# Changing a minibinder against a DUF488 family protein

The target was a bacterial DUF488 family protein.

Target sequence: MANIIYKRVYDLDESDRQRVLVDRLWPRGKSKEELNIIEWAKDITPSTELRQNYHKGKLVYLDFAAAYQRELENNDEAAAFIAKLNELLNNGDVTLTYTSKDVEHSHMPTLRNFIAKKIPR

Starting minibinder: QRRALNADGTLNLDALDSFVENKGSRYTSYLFEVMRRNGADDDTIDRVVDAVAEAMLQAFAFVANVTLTDEQERQAKRLLRRYLRREARRQ

All structures and outcomes here were computed, and none was measured in an experiment.

## V52A+A59I

We began on the binder's second helix, where Val52 rested against target Leu62 and Ala59 against target Glu104. The predicted effect of V52A+A59I on binding was strongly positive, and this variant became the reference, our design to beat.

Ala52 kept its contact, while Ile59 also reached target Pro109. Salt bridges to target Glu104 and Lys117 appeared elsewhere, and one to Asp63 disappeared. Isoleucine plausibly filled space that alanine had left empty, though neither change was tested alone.

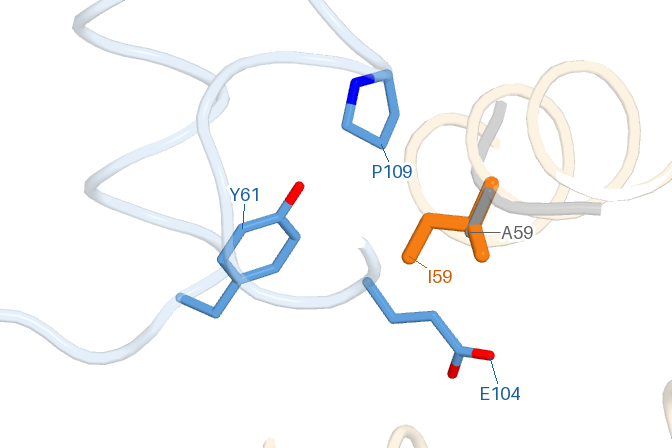
A59I, with the old side chain in gray, the new one in orange, and target Tyr61, Glu104 and Pro109 in blue. Each close-up shows one of several predicted models, with close polar atoms joined by dashes; a bond that most other predictions lack is treated as absent in the text.

## Y30D

On the first helix, binder Tyr30 lay against target Tyr61 and Leu62 and hydrogen-bonded to His105. We looked at Y30D, and the predicted call was enhanced binding, making it the reference.

Asp30 touched target Val60 and Leu62 and hydrogen-bonded to the backbone of Tyr61 and Leu62. Those residues begin a helix, where exposed amide groups probably suited a short, negatively charged side chain.

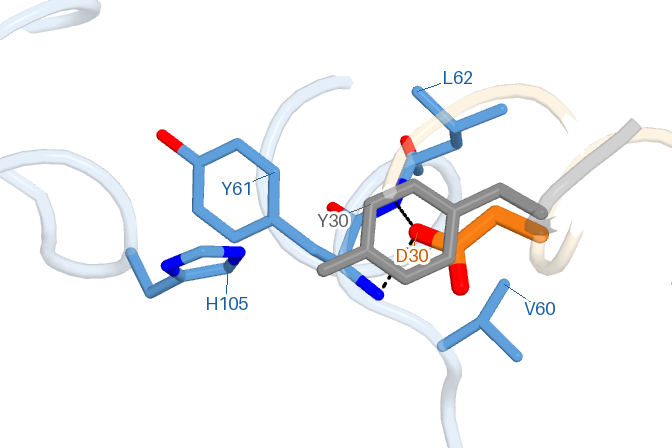
Y30D beside target Val60, Tyr61, Leu62 and His105.

## I59Q

Binder Ile59 now contacted target Tyr61, Glu104 and Pro109. The computed verdict on I59Q was greatly reduced binding, so isoleucine stayed.

Gln59 retained only Glu104, and binder Asp30 lost a hydrogen bond, although binder Arg47 gained a salt bridge to target Asp63. A polar amide seemed a poor partner for the tyrosine and proline rings.

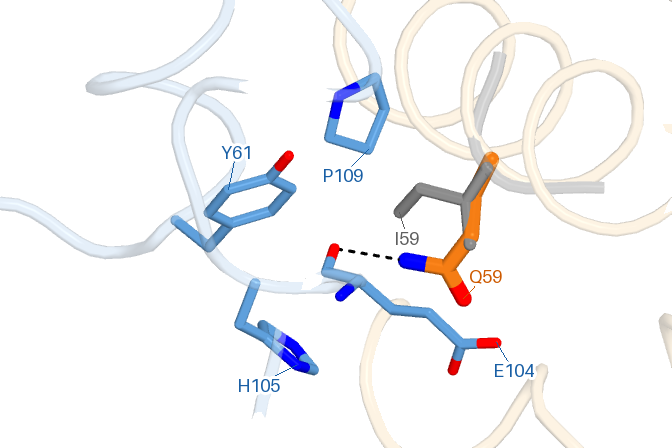
I59Q beside target Tyr61, Glu104, His105 and Pro109.

## V34N+V66E

Binder Val34, on the first helix, grazed target Val60 and Asp63, while the loop residue Val66 bonded through its backbone to target Arg112. V34N+V66E was predicted to make a looser binder than the reference and was dropped.

Asn34 gained a hydrogen bond to Asp63, and Glu66 kept the backbone bond, so the contacts did not explain the decline.

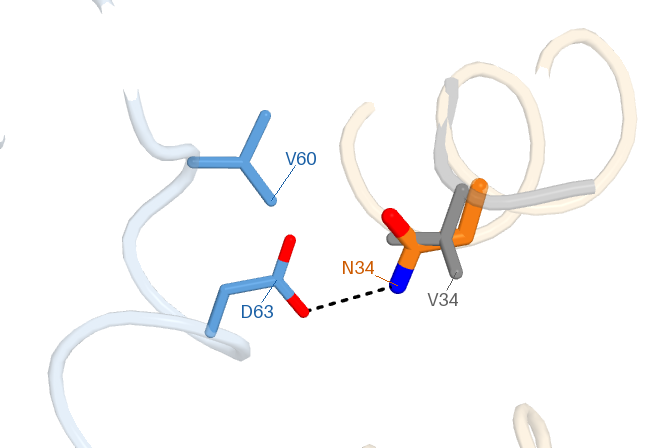
V34N beside target Val60 and Asp63.

## F62Q

Binder Phe62, on the second helix, sat among target Tyr6, Tyr98, Val103, Met108, Pro109 and Arg112. With F62Q in place, the modelled binder held the target far more loosely, and the reference stood.

Gln62 lost both tyrosines and Arg112, and the backbone bond from binder Ala61 to Arg112 went too. This largely hydrophobic pocket apparently needed a broad, nonpolar ring.

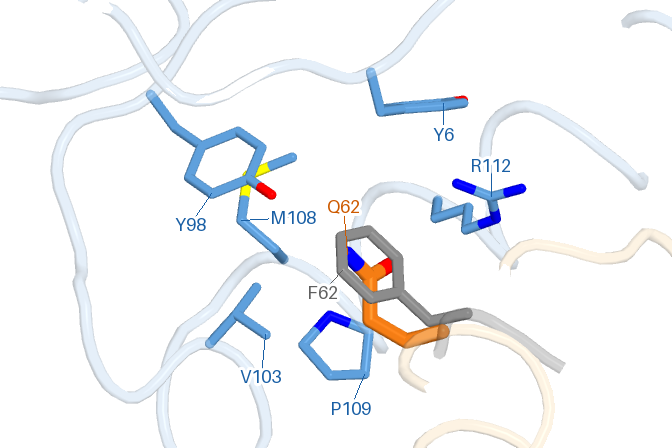
F62Q among target Tyr6, Tyr98, Val103, Met108, Pro109 and Arg112.

## D30I+F62Y

This variant changed both binder Asp30, at the start of the target helix, and Phe62, in the pocket. Its predicted effect on binding was strongly negative, and it was set aside.

No reliable bound arrangement emerged. Isoleucine could not supply aspartate's hydrogen bonds, and tyrosine's hydroxyl may have crowded the pocket, but we could not separate the two.

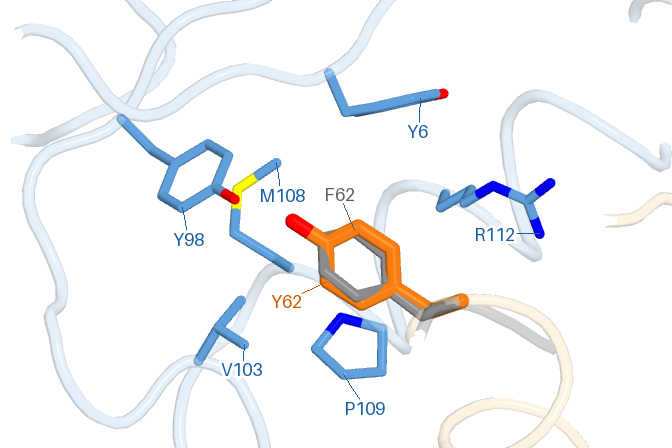
F62Y, laid onto the earlier design's pose, with target Tyr6, Tyr98, Val103, Met108, Pro109 and Arg112.

## F62H

Next we looked at F62H, which put a smaller, more polar ring in the pocket occupied by binder Phe62. The predicted call was sharply reduced binding, so phenylalanine remained.

His62 hydrogen-bonded to target Arg112 but missed Tyr6 and Tyr98, and binder Ala61 and Val66 lost their backbone bonds to Arg112. Aromatic character alone seemed insufficient without phenylalanine's size and hydrophobicity.

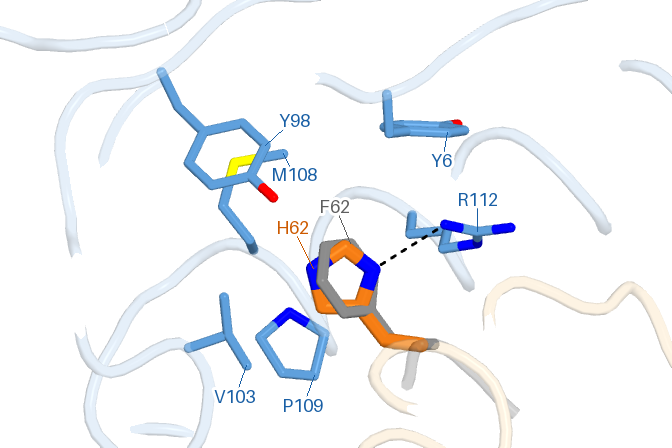
F62H among target Tyr6, Tyr98, Val103, Met108, Pro109 and Arg112.

## L31D

Binder Leu31, on the first helix, only brushed target Leu62. The computed verdict on L31D was much weaker binding, and leucine was kept.

Asp31 found no lasting partner, and its neighbour Asp30 lost target Val60 and its bonds to the target backbone. Leucine may have held this stretch of helix in position, a job ill suited to a charged residue.

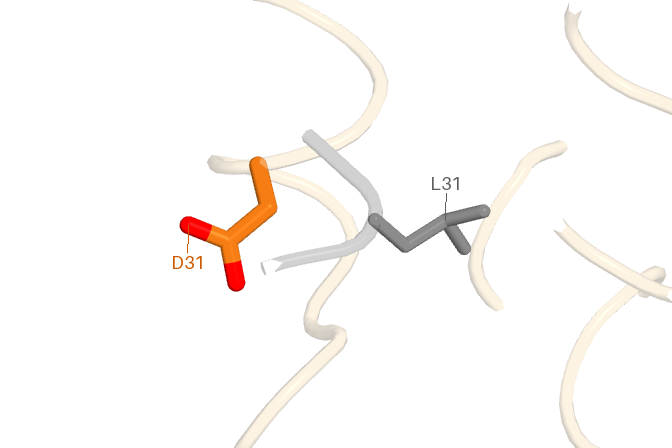
L31D, with the old binder laid onto the new pose and no target residue near enough to draw.

## S29R+Q58N

Binder Ser29, on the first helix, had no regular target partner, while Gln58, on the second, leaned on target Pro109 and Asn113. S29R+Q58N was predicted to make a tighter binder and became the reference.

Arg29 likewise stayed clear, and Asn58 kept the same partners. Binder Arg37 gained a hydrogen bond to the backbone of target Gly57, and Arg47 a salt bridge to target Asp63, while Asp30 lost its bond to target Leu62. The changed positions themselves offered no clear explanation.

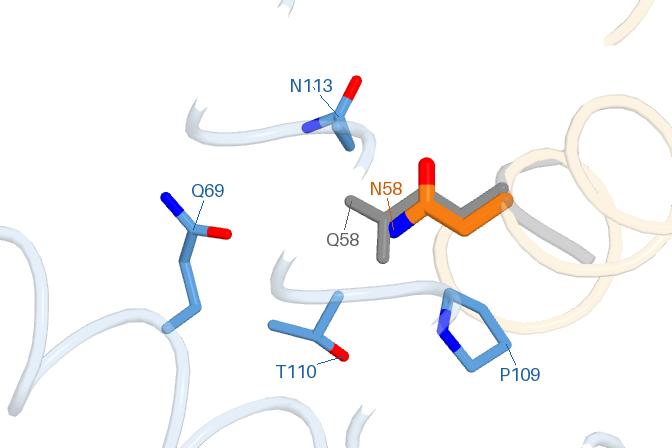
Q58N beside target Gln69, Pro109, Thr110 and Asn113.

## N58L+A61Y

Binder Asn58 touched target Pro109 and Asn113, and Ala61, a turn along, bonded through its backbone to target Arg112. Once N58L+A61Y was introduced, the modelled binder held on much more loosely, so neither change survived.

Leu58 lost Pro109, Tyr61 of the binder lost the backbone bond, and salt bridges to target Asp63 and Lys117 vanished. The added bulk may have shifted the helix.

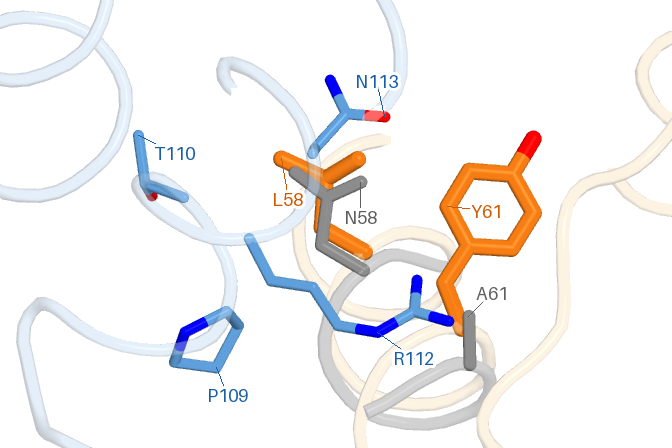
N58L+A61Y beside target Pro109, Thr110, Arg112 and Asn113.

## K23H+N58V+I59H+A61T

Binder Lys23, on the first helix, formed a salt bridge with target Glu104. Asn58, Ile59 and Ala61 together covered target Tyr61, Glu104, Pro109, Arg112 and Asn113. The predicted effect of changing all four was roughly neutral, and the reference stayed.

His23 and Thr61 made only glancing contacts, Val58 kept its partners, and His59 gave up target Tyr61 and Pro109 while hydrogen-bonding to Glu104. Binder Phe62 lost the pocket tyrosines. New contacts from binder Tyr27 and Ala55 to target Tyr61 and Leu62 may have compensated.

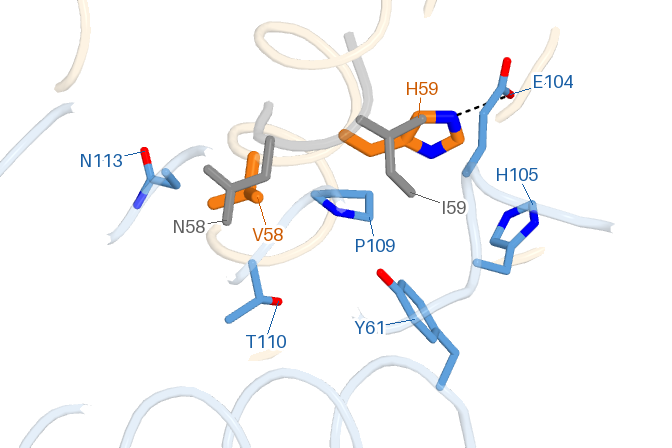
N58V+I59H beside target Tyr61, Glu104, His105, Pro109, Thr110 and Asn113.

## K23V

We then looked at K23V alone, replacing the binder lysine paired with target Glu104. The predicted call was reduced binding, and the change was discarded.

Val23 scarcely reached Glu104, and binder Arg37 lost its bond to target Gly57. Losing a charge pair with nothing in return was the likely cost.

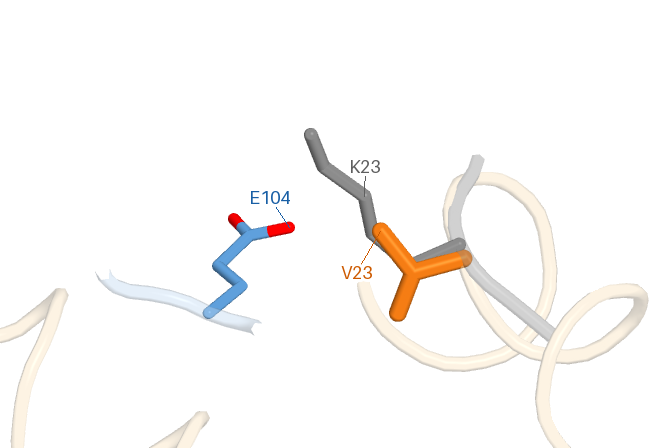
K23V beside target Glu104.

## Y27M+V48I+V63R+L84F

These changes spanned all three binder helices. Tyr27 skimmed target Leu62 and Glu104, Val48 skimmed target Leu62, Val63 lay just within reach of target Val103 and Glu104, and Leu84 had no stable contact. The computed verdict was improved binding, giving us a new reference.

Met27 settled against target Tyr61 and Leu62, and Arg63 took over the Glu104 salt bridge from binder Lys23 and Arg26. Ile48 and Phe84 added no contacts. Binder Arg26 gained a hydrogen bond to target Tyr54, and Asp30 regained its bond to target Leu62. Better nonpolar fit and the new charge pair were plausible contributors, but neither was isolated.

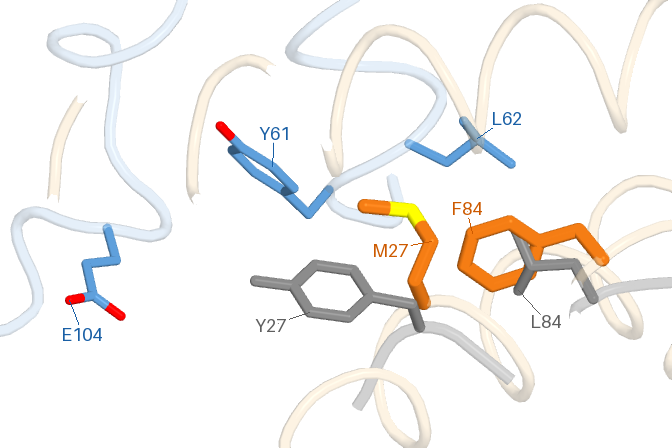
Y27M+L84F, shown with target Tyr61, Leu62 and Glu104.

## N65M+V66I

In the binder loop, Asn65 and the backbone of Val66 both hydrogen-bonded to target Arg112. N65M+V66I was predicted to bind about as tightly as the reference, which remained in place.

Met65 lay against target Tyr6 and Arg112, and both new residues made backbone bonds to Arg112. The loop may simply have exchanged interactions of similar worth.

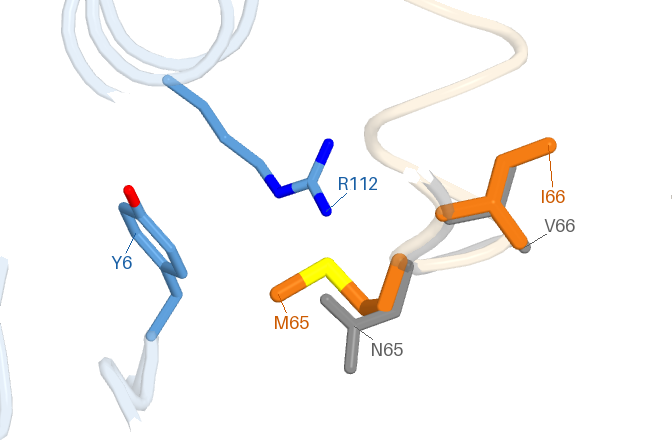
N65M+V66I beside target Tyr6 and Arg112.

## R26S+N58Y+A61E+N65Y

Binder Arg26 engaged target Tyr54, Asp102 and His105, Asn58 touched target Pro109 and Asn113, and Ala61 and Asn65 bonded to target Arg112. With all four changed, the modelled binder bound much as before, so the reference held.

Ser26 gave up the Asp102 salt bridge and the Tyr54 bond but hydrogen-bonded to His105. Tyr58 and Glu61 bonded to Asn113, with Glu61 keeping the backbone bond to Arg112, and Tyr65 switched to target Tyr6. Gains and losses apparently balanced.

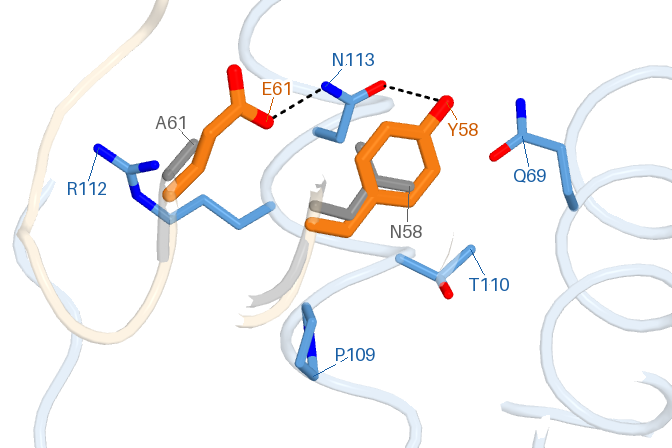
N58Y+A61E beside target Gln69, Pro109, Thr110, Arg112 and Asn113.

## D30G+L31M+A61L+N65Y

Binder Asp30 capped the target helix, Leu31 brushed target Leu62, and Ala61 and Asn65 held target Arg112. The predicted effect of this set of changes was strongly negative, and none was kept.

Met31 rested on Leu62 and Tyr65 on target Tyr6, but Gly30 fell out of contact and Leu61 lost the backbone bond. Removing the cap was a likely cause, and glycine also tends to destabilize helices, though the other changes may have contributed.

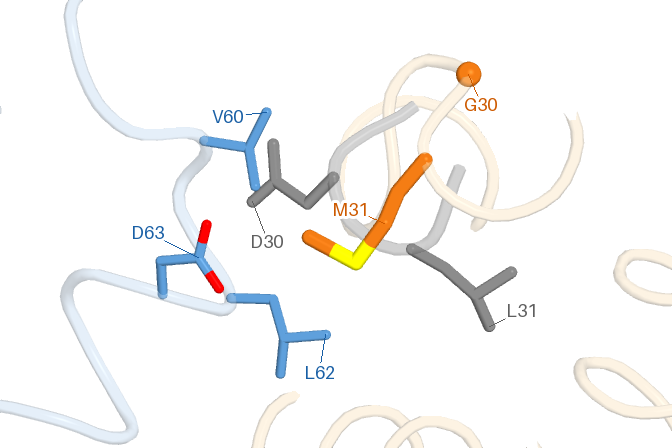
D30G+L31M, with the old binder laid onto the new pose, beside target Val60, Leu62 and Asp63.

## D30N+F62R+N65D+V66L

This variant replaced the binder's capping Asp30, its pocket residue Phe62, and Asn65 and Val66, the loop partners of target Arg112. The computed verdict was greatly reduced binding, leaving the reference unchanged.

The complex was too uncertain to read contacts from. Putting a charge in the hydrophobic pocket while removing one from the cap could have been responsible.

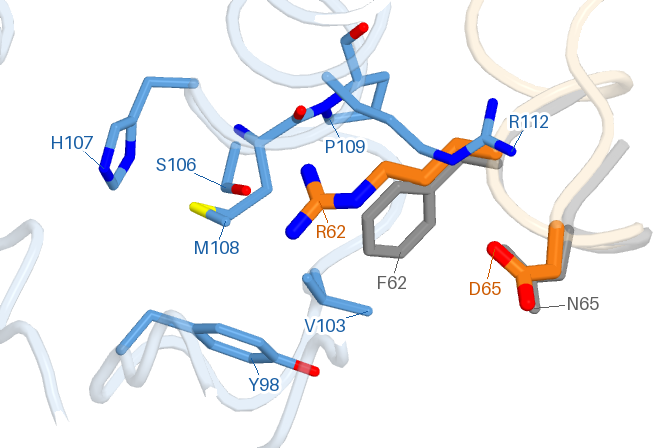
F62R+N65D, laid onto the earlier design's pose, with target residues including Tyr98, Val103, Met108, Pro109 and Arg112.

## The resulting design and what the target favored

The best design came from the Y27M+V48I+V63R+L84F variant and also carried V52A+A59I, Y30D and S29R+Q58N. It was predicted to bind far better than the start, with a confidently modelled interface.

Final sequence: QRRALNADGTLNLDALDSFVENKGSRMTRDLFEVMRRNGADDDTIDRIVDAAAEAMLNIFAFRANVTLTDEQERQAKRLLRRYFRREARRQ

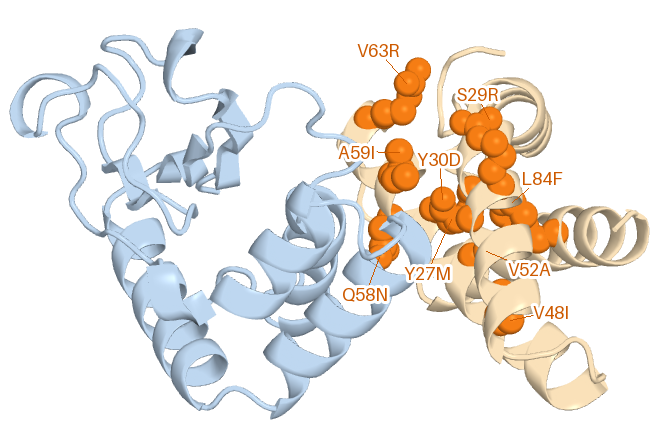
The whole final complex, with the target in pale blue, the binder in pale orange, and side chains that differ from the start as orange spheres.

The predictions favored two anchors. One was phenylalanine at binder position 62, in the pocket around target Tyr6, Val103, Met108, Pro109 and Arg112. The other was aspartate at position 30, bonding to the backbone of target Tyr61 and Leu62, with a nonpolar neighbour at 31.

Around these, the favored designs had hydrophobic side chains at binder positions 27 and 59, against target Tyr61, Leu62 and Pro109. They also offered target Glu104 a positive partner, from position 23 or 63, and kept backbone bonds from 61 and 66 to target Arg112. Positions 58 and 65 accepted varied side chains in some combinations.

The predictions argued against polar replacements for binder Phe62, glutamine at 59, aspartate at 31, and removing Glu104's charged partner without compensation. Every variant that replaced Asp30 also fared badly, though always alongside other changes. Extra hydrogen bonds alone did not reliably improve predicted binding.